# Mutational analysis of a nanobody designed against a bacterial nucleotidyltransferase family protein

Target, a bacterial nucleotidyltransferase family protein: MLNQQLILPHKKINSFCQKWNVVEFALFGSVLRSDFNQSSDVDVLVTFAPDSQTSLFDLAQMQIELQEIFSRPVDLVEKSSLKNPYRKSEIIESALIVFQSENQL

Starting nanobody (VHH) binder, numbered sequentially: EVQLVESGGGVVQPGGSLRLSCVASRIDFSSRHMAWYRQTPGNQRDWLATILSSGFRVYADSVKGRFTVSRDNAKNTVYLQMNSLRPEDTALYYCRDHRTGYWGQGTLVTVSS

Predicted complex (target, then binder):
Amino acid sequence: MLNQQLILPHKKINSFCQKWNVVEFALFGSVLRSDFNQSSDVDVLVTFAPDSQTSLFDLAQMQIELQEIFSRPVDLVEKSSLKNPYRKSEIIESALIVFQSENQL
Amino acid sequence: EVQLVESGGGVVQPGGSLRLSCVASRIDFSSRHMAWYRQTPGNQRDWLATILSSGFRVYADSVKGRFTVSRDNAKNTVYLQMNSLRPEDTALYYCRDHRTGYWGQGTLVTVSS
């Protein structure tokens, strides 16, 4: 296999998480497949602080900002919105955490 | 009961290189994603790089082109090759299996000008 890698704009991701009170930011889905490449969409899983009041308008703006940060389509999923227990378990077990707040124990 | 032992840290001049190692035990290493983090006093741990069980690598842009993550499944070991080191790379470096909450002792890297 050729040199397979992804470079993440970690400083921008950290700033995004601070702005939106995201306590955990992870990638899932396509990043885990052997055919992942520079043109693949990015599936993002976010977890909010417990007292966050995130609206549907906020989620739409977050998705726009993430698409600018990653320079490609982003599918944004909130962890609390996962209802199918088999899908939820699959995503959580395979997710690639790239930001996690130190205030979370 | 995962155990993670980091090594290979030391003192190096700016522009220098170090290779960190992390030996993992009590996991099915070949099936796990392995990641490197670093921490300075009073700050949160920063994610640096992850190598998937498939060998796919993901890097923070802050280390782009300078750090390379690799793995040796026969030795249950993940490596971080660090080149072109800078004073801001001074930190305690940790590895982590993606699924556990355990942190090892870490290995200290000091880049002194």

All structures and binding outcomes described here are computational predictions, and none has been measured.

## 1. L52V+Y59W

Against the target, the L52V+Y59W variant is predicted to perform on par with the starting sequence, which remains the parent. Both mutations lie in the binder's CDR2. V52 touches target L32, as leucine does. W59 keeps the tyrosine's contacts with target Q5 and I7 and its backbone hydrogen bonds to L6 and L8, and adds a hydrogen bond to Q5. Conserving hydrophobic and aromatic character appears to be tolerated here.

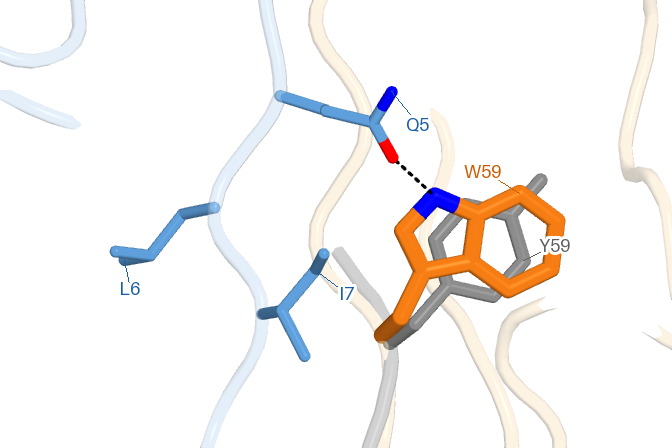
Y59W beside target Q5, L6 and I7, with the old side chain gray, the new one orange and target residues blue. In every panel, a dashed line is a polar contact in that particular model; a bond that most other predictions lack is treated as absent in the text.

## 2. L52F+R57Y+Y59R

The L52F+R57Y+Y59R variant is dropped, with far weaker predicted binding. No reliable complex is obtained. In the parent, binder R57 and Y59 pair with the target's Q4–L8 strand through backbone hydrogen bonds. Their side chains lie against that strand, so exchanging charged and aromatic groups may disturb the pairing, while phenylalanine may crowd target L32.

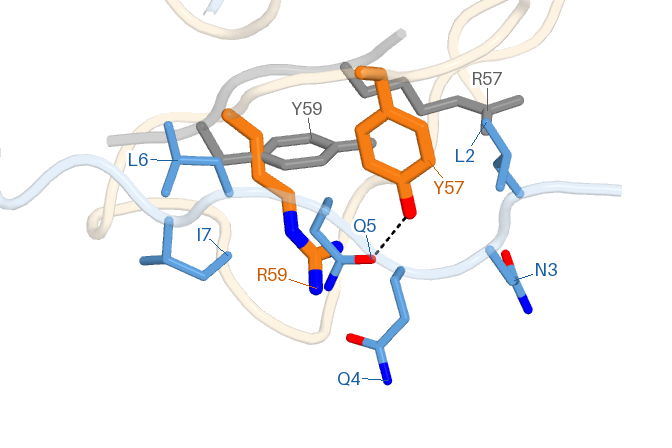
Y59R and R57Y along target residues L2 to I7.

## 3. T50D+F56Y+H98N

With T50D+F56Y+H98N, the binder is expected to bind much less avidly, and its placement becomes uncertain. In the parent, binder T50 rests against target L96, F56 covers target Q4–L6, and H98 in CDR3 grazes target A95 and I97. A carboxylate beside a leucine is a plausible liability, although the three effects cannot be separated.

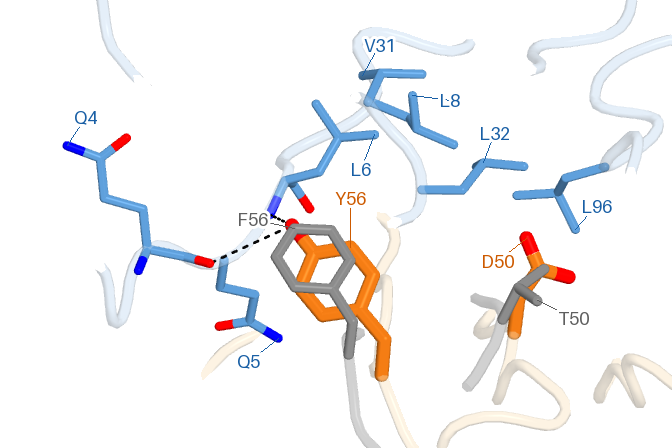
F56Y and T50D near target Q4–L6, L8, V31, L32 and L96.

## 4. L52W+Y59G

L52W+Y59G is likely a large setback, and gives no dependable model of the complex. Tryptophan demands much more room than the leucine that meets target L32. Glycine removes the ring lying against target Q5 and I7 and makes a paired strand more flexible. Either change could be responsible.

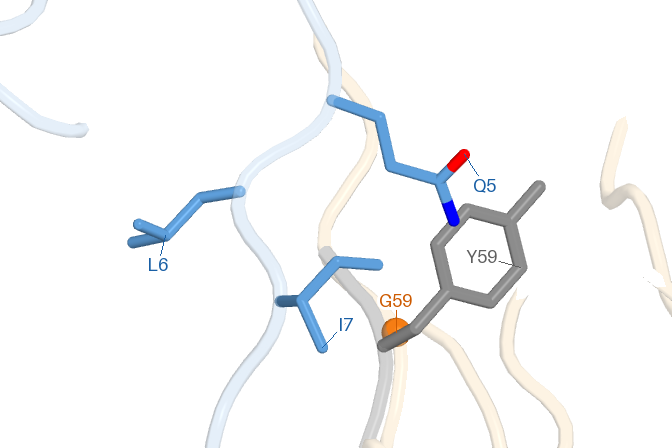
Y59G opposite target Q5, L6 and I7.

## 5. T50N+G55I+V58F

Versus the parent sequence, the T50N+G55I+V58F variant is probably a much weaker binder. Its binding geometry is unresolved. Binder V58 normally sits among target L6, L8 and L96, and T50 shares the L96 contact, so this nonpolar patch receives both a larger ring and a polar amide. Isoleucine also restricts the backbone at binder position 55, where glycine only brushes target Q4.

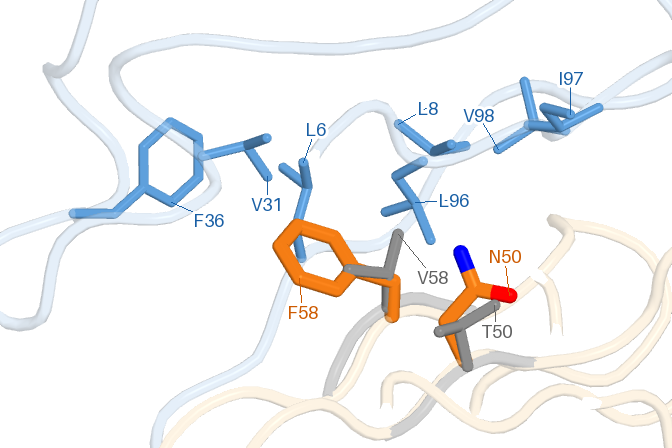
V58F and T50N, with the variant superposed on the parent's pose, near target L6, L8, V31, F36 and L96–V98.

## 6. V58F+H98W

Against the target, the V58F+H98W variant is predicted to perform worse than the parent. Binder F58 retains the valine's partners, target L6, L8 and L96, and also reaches V31 and F36. Binder W98 spreads over target L32 and S94–L96, whereas histidine makes only marginal contact. Meanwhile, binder L52 loses target L32. The two large rings may displace existing packing, so a wider footprint need not mean a better fit.

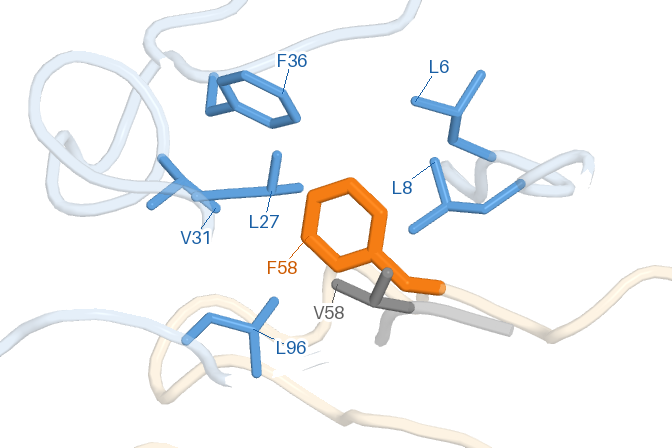
V58F among target L6, L8, L27, V31, F36 and L96.

## 7. T50V+R57E+R99G

The T50V+R57E+R99G variant is rejected, with much poorer predicted binding and no trustworthy docking arrangement. Valine is chemically reasonable next to target L96. The other mutations are more drastic: R57E reverses a charge beside target Q5, and R99G removes a CDR3 side chain that lightly touches target E93. Loss of favorable electrostatics is one possible explanation.

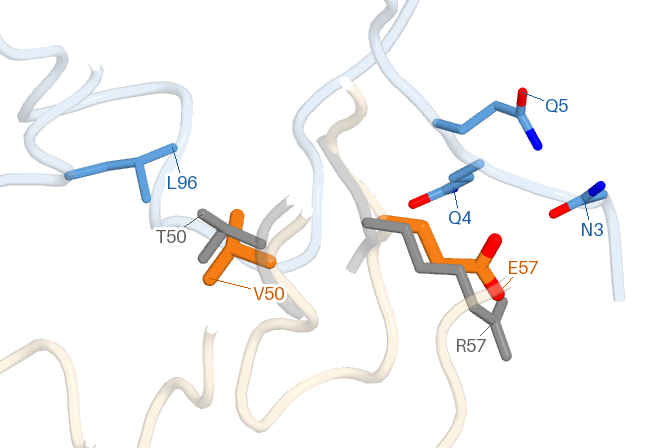
R57E and T50V near target N3, Q4, Q5 and L96.

## 8. F56Y+Y59N

With F56Y+Y59N, the binder may well bind less avidly, and the complex cannot be modelled with confidence. Y59N replaces the aromatic surface against target Q5 and I7 with a short amide. F56Y adds a hydroxyl to the ring covering target Q4–L6. This mutation also appears in variant 3, but is isolated in neither case.

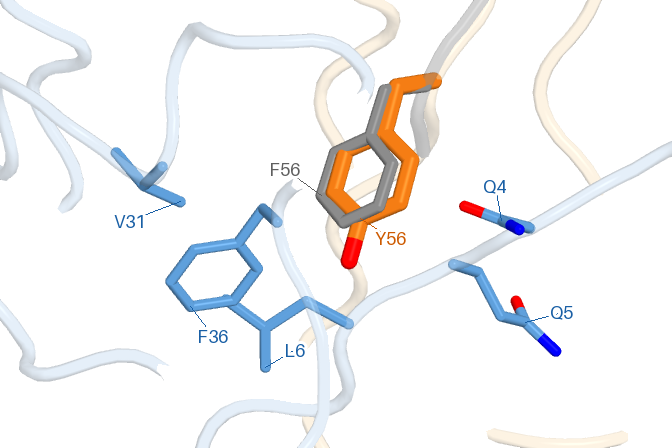
F56Y near target Q4, Q5, L6, V31 and F36.

## 9. T50P+G55R

T50P+G55R is likely a major setback, with no well-defined bound state. Proline removes a backbone NH and could distort the binder strand that presents position 50 to target L96. Arginine replaces a glycine at the interface edge, near target Q4, where a long side chain may have more freedom.

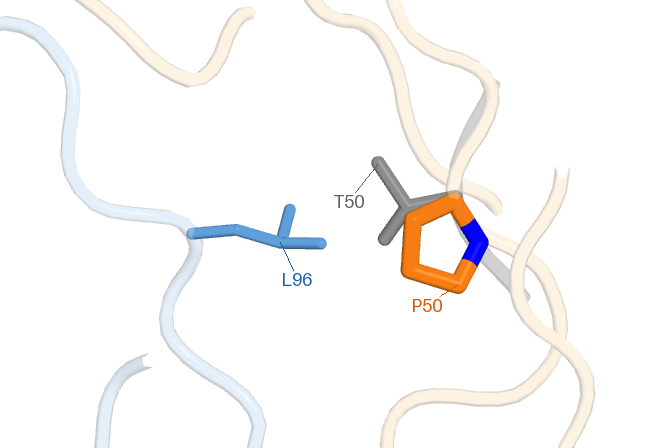
T50P beside target L96.

## 10. G55M+R57A

Versus the parent sequence, the G55M+R57A variant is probably the weaker binder. Binder M55, like glycine, scarcely reaches target Q4. Binder A57 preserves the backbone hydrogen bonds to target Q4 and L6 but loses the arginine's contact with Q5. Strand pairing therefore survives truncation, although the arginine side chain may contribute something further.

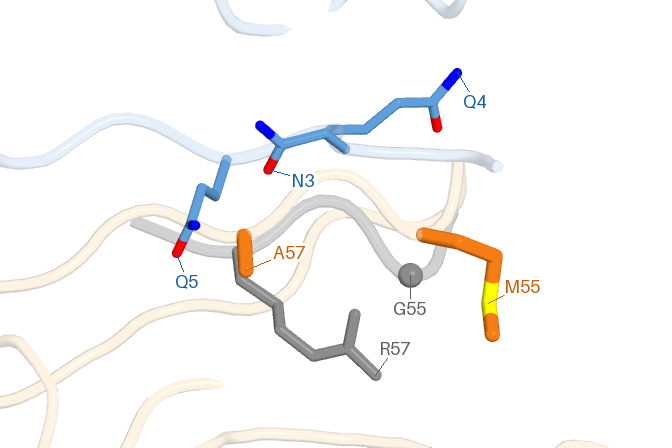
R57A and G55M near target N3, Q4 and Q5.

## 11. G55R+H98Q

Against the target, the G55R+H98Q variant is predicted to outperform the parent, and becomes the new parent sequence. Where histidine only grazes target A95 and I97, binder Q98 hydrogen-bonds to the backbone of both and rests against I97. A flexible amide seems well suited to these main-chain groups. Binder R55 remains peripheral to target Q4, and F56 gains contact with target L32.

The new bonds suggest H98Q as the main contributor, though it is not tested alone. The tolerance of G55R here also points toward proline as the problem in variant 9.

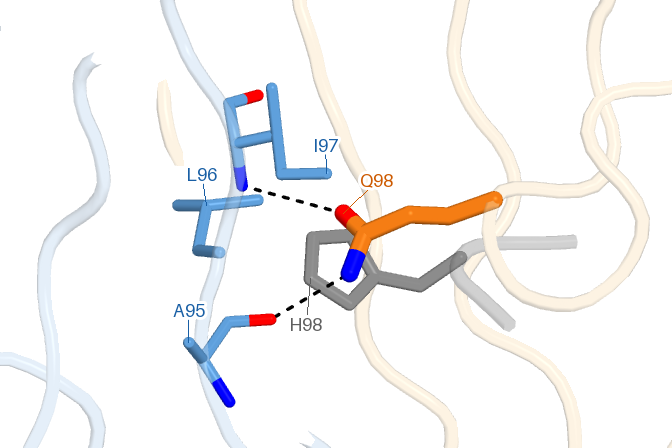
H98Q beside target A95, L96 and I97.

## 12. S53N+F56L+T100R

The S53N+F56L+T100R variant is kept as the new parent, with stronger predicted binding. Binder L56 maintains the phenylalanine's contacts with target Q4, Q5 and L32 but gives up L6. Binder positions 53 in CDR2 and 100 in CDR3 have no persistent target contact before or after mutation. The contacts do not explain the gain, which could reflect a better fit of leucine or indirect effects on the loops.

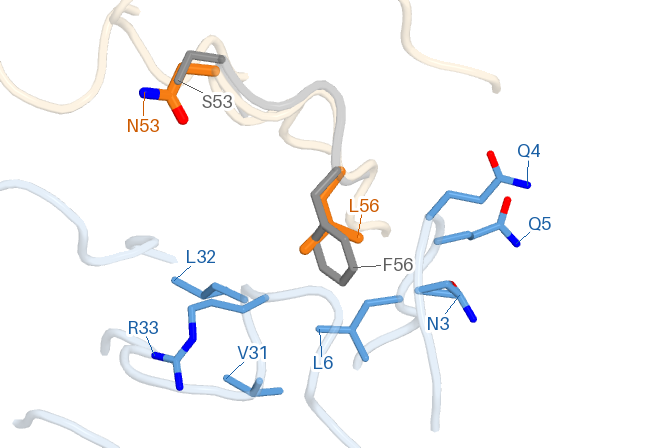
F56L and S53N near target N3–L6 and V31–R33.

## 13. D28I+S30N

With D28I+S30N, the binder is expected to bind less avidly than the parent. Neither CDR1 position engages the target consistently in either sequence, so direct contacts offer no explanation. Replacing aspartate with a hydrophobic, β-branched residue might alter the loop's conformation.

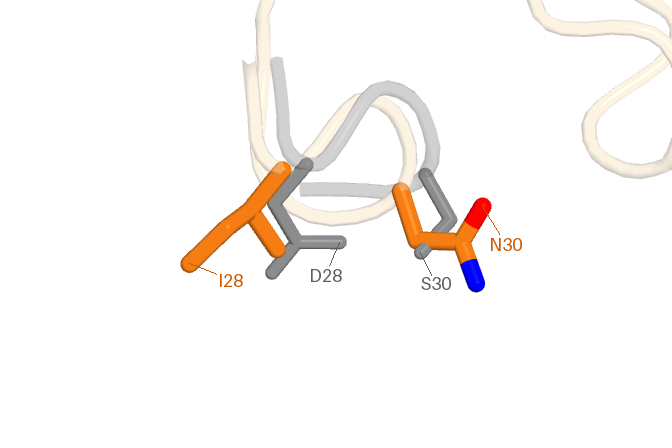
D28I and S30N, with no target residue close enough to be drawn.

## 14. S54N+G101S

S54N+G101S is likely an improvement, and both mutations enter the parent sequence. Binder S54 only skims target L32, whereas the longer N54 hydrogen-bonds to its backbone. Binder position 101 in CDR3 forms no stable target contact as glycine or serine. Framework Q44 of the binder also gains a hydrogen bond to the backbone of target Q100. As at position 98, an amide reaching the target main chain plausibly helps, although the mutations are not separated.

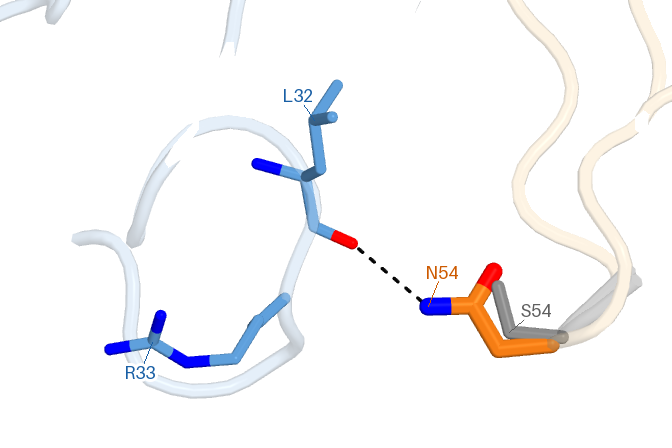
S54N beside target L32 and R33.

## 15. L56F+Y59E+R96N

Versus the parent sequence, the L56F+Y59E+R96N variant is probably a far weaker binder. Binder F56 trades target L32 for L6. Binder E59 keeps the strand hydrogen bonds and target I7 but loses Q5. In CDR3, N96 lacks the arginine's hydrogen bond to target Q100, which binder R100 now engages instead. The backbone-directed bonds from binder Q44 and N54 also disappear, suggesting that the disturbance spreads beyond the mutated sites.

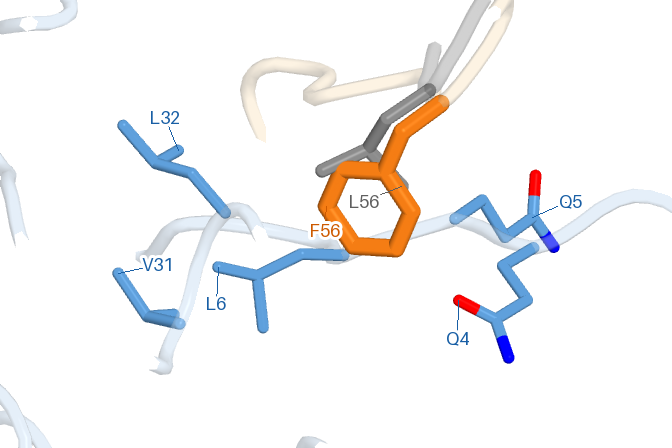
L56F near target Q4, Q5, L6, V31 and L32.

## 16. L52D+V58S+Y59P

Against the target, the L52D+V58S+Y59P variant is predicted to perform far worse than the parent, and no credible complex emerges. Aspartate and serine replace the nonpolar binder residues that together cover target L6, L8, L32 and L96. Proline at binder position 59 cannot donate a backbone hydrogen bond to the target strand. Hydrophobic packing and strand pairing are probably both compromised.

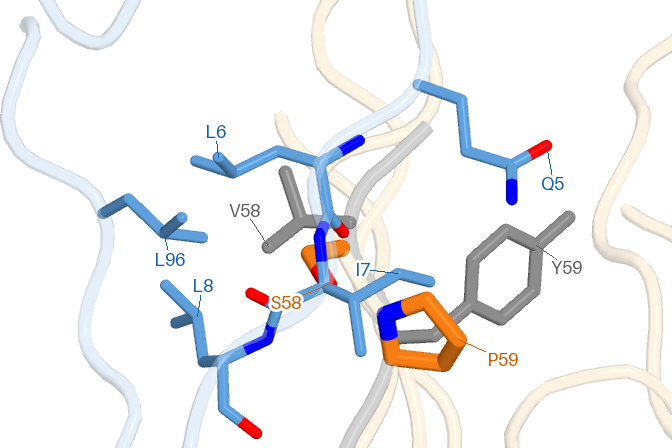
Y59P and V58S, with the variant superposed on the parent's pose, near target Q5–L8 and L96.

## 17. R55M+L56F

The R55M+L56F variant is discarded, with weaker predicted binding. Binder position 55 has no lasting target contact as either residue. Binder F56 adds target N3 and L6 to the leucine's partners, Q4, Q5 and L32, while binder Q44 loses its bond to target Q100. Together with variants 12 and 15, this is consistent with a preference for leucine over phenylalanine at position 56, though other mutations accompany each comparison.

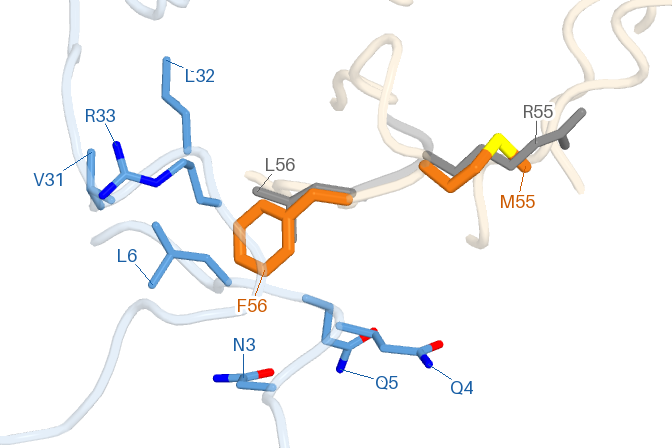
L56F and R55M near target N3–L6 and V31–R33.

## 18. T50N+L56V+R57Q

With T50N+L56V+R57Q, the binder is expected to bind far less avidly. Binder N50 still meets target L96, but with a more polar group. The shorter V56 loses target Q4, Q5 and L32 and touches S34 instead. Binder Q57 keeps the backbone bond to target L6 and adds hydrogen bonds to Q4 and Q5, while binder Q44 loses target Q100. The added bonds apparently fail to offset these changes.

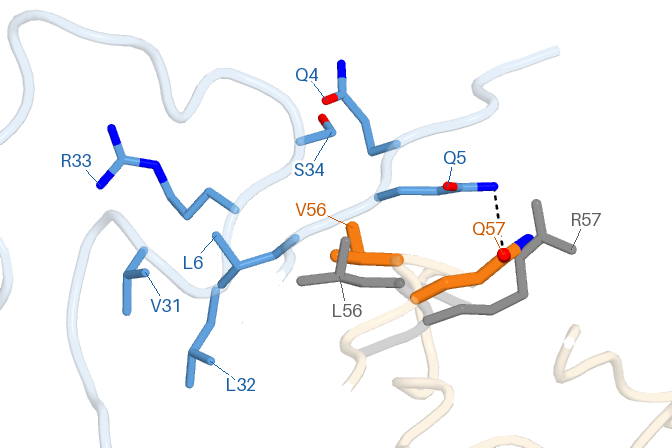
L56V and R57Q near target Q4–L6 and V31–S34.

## 19. L52W+Q98V

L52W+Q98V is likely a severe setback, with no reliable placement of the binder. In the parent, binder L52 fits against target L32 and L96, and tryptophan may be too large for that space, as in variant 4. Valine at binder position 98 has no amide with which to bond to the backbone of target A95 and I97.

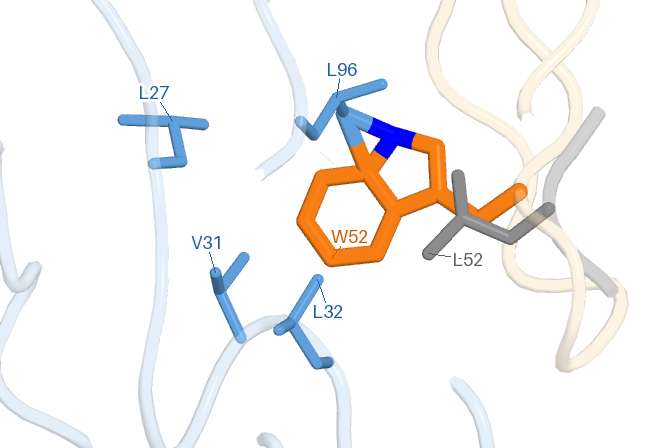
L52W near target L27, V31, L32 and L96.

## Final design and target preferences

The best design is variant 14, which carries S53N+S54N+G55R+F56L+H98Q+T100R+G101S. It has a confidently modelled interface and is predicted to bind far better than the starting nanobody.

Final sequence: EVQLVESGGGVVQPGGSLRLSCVASRIDFSSRHMAWYRQTPGNQRDWLATILNNRLRVYADSVKGRFTVSRDNAKNTVYLQMNSLRPEDTALYYCRDQRRSYWGQGTLVTVSS

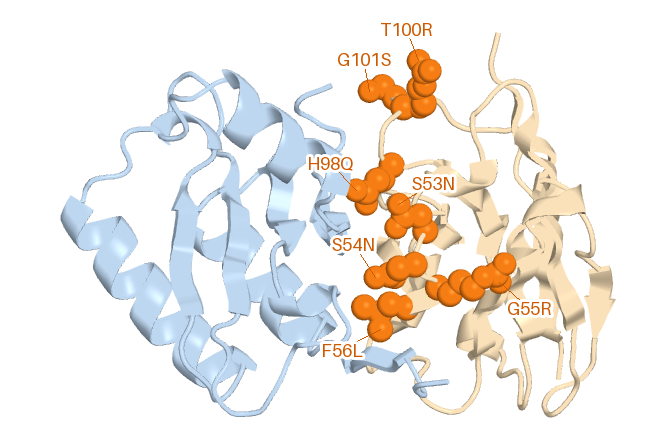
The whole final complex, with the target pale blue, the binder pale orange and side chains that differ from the start shown as orange spheres.

The predictions favor a binder that pairs its backbone with the target's L6–L8 strand, here through binder R57, Y59 and D61. Position 59 appears to need an aromatic ring against target Q5 and I7, either tyrosine or tryptophan. Arginine is best retained at 57, since every variant replacing it is predicted to bind more weakly.

The nonpolar surface formed by target L6, L8, L32 and L96 appears to suit moderately sized side chains: binder T50, L52 (or valine), L56 and V58. Around it, the predictions favor amides that reach the target backbone, with binder N54 bonding to L32 and Q98 to A95 and I97. Binder R96 adds a hydrogen bond to target Q100. The framework also contributes, though it is not varied: binder W47 covers target L8, H10 and V98, and R45 forms a salt bridge with target E102.

The predictions disfavor large rings at binder positions 52 and 58, acidic or more polar residues against the leucine patch, proline at 50 or 59, and nonaromatic residues at 59. Because every variant combines mutations, these preferences are inferences. Across the series, preserving the fit of the core appears to matter more than enlarging the contact surface.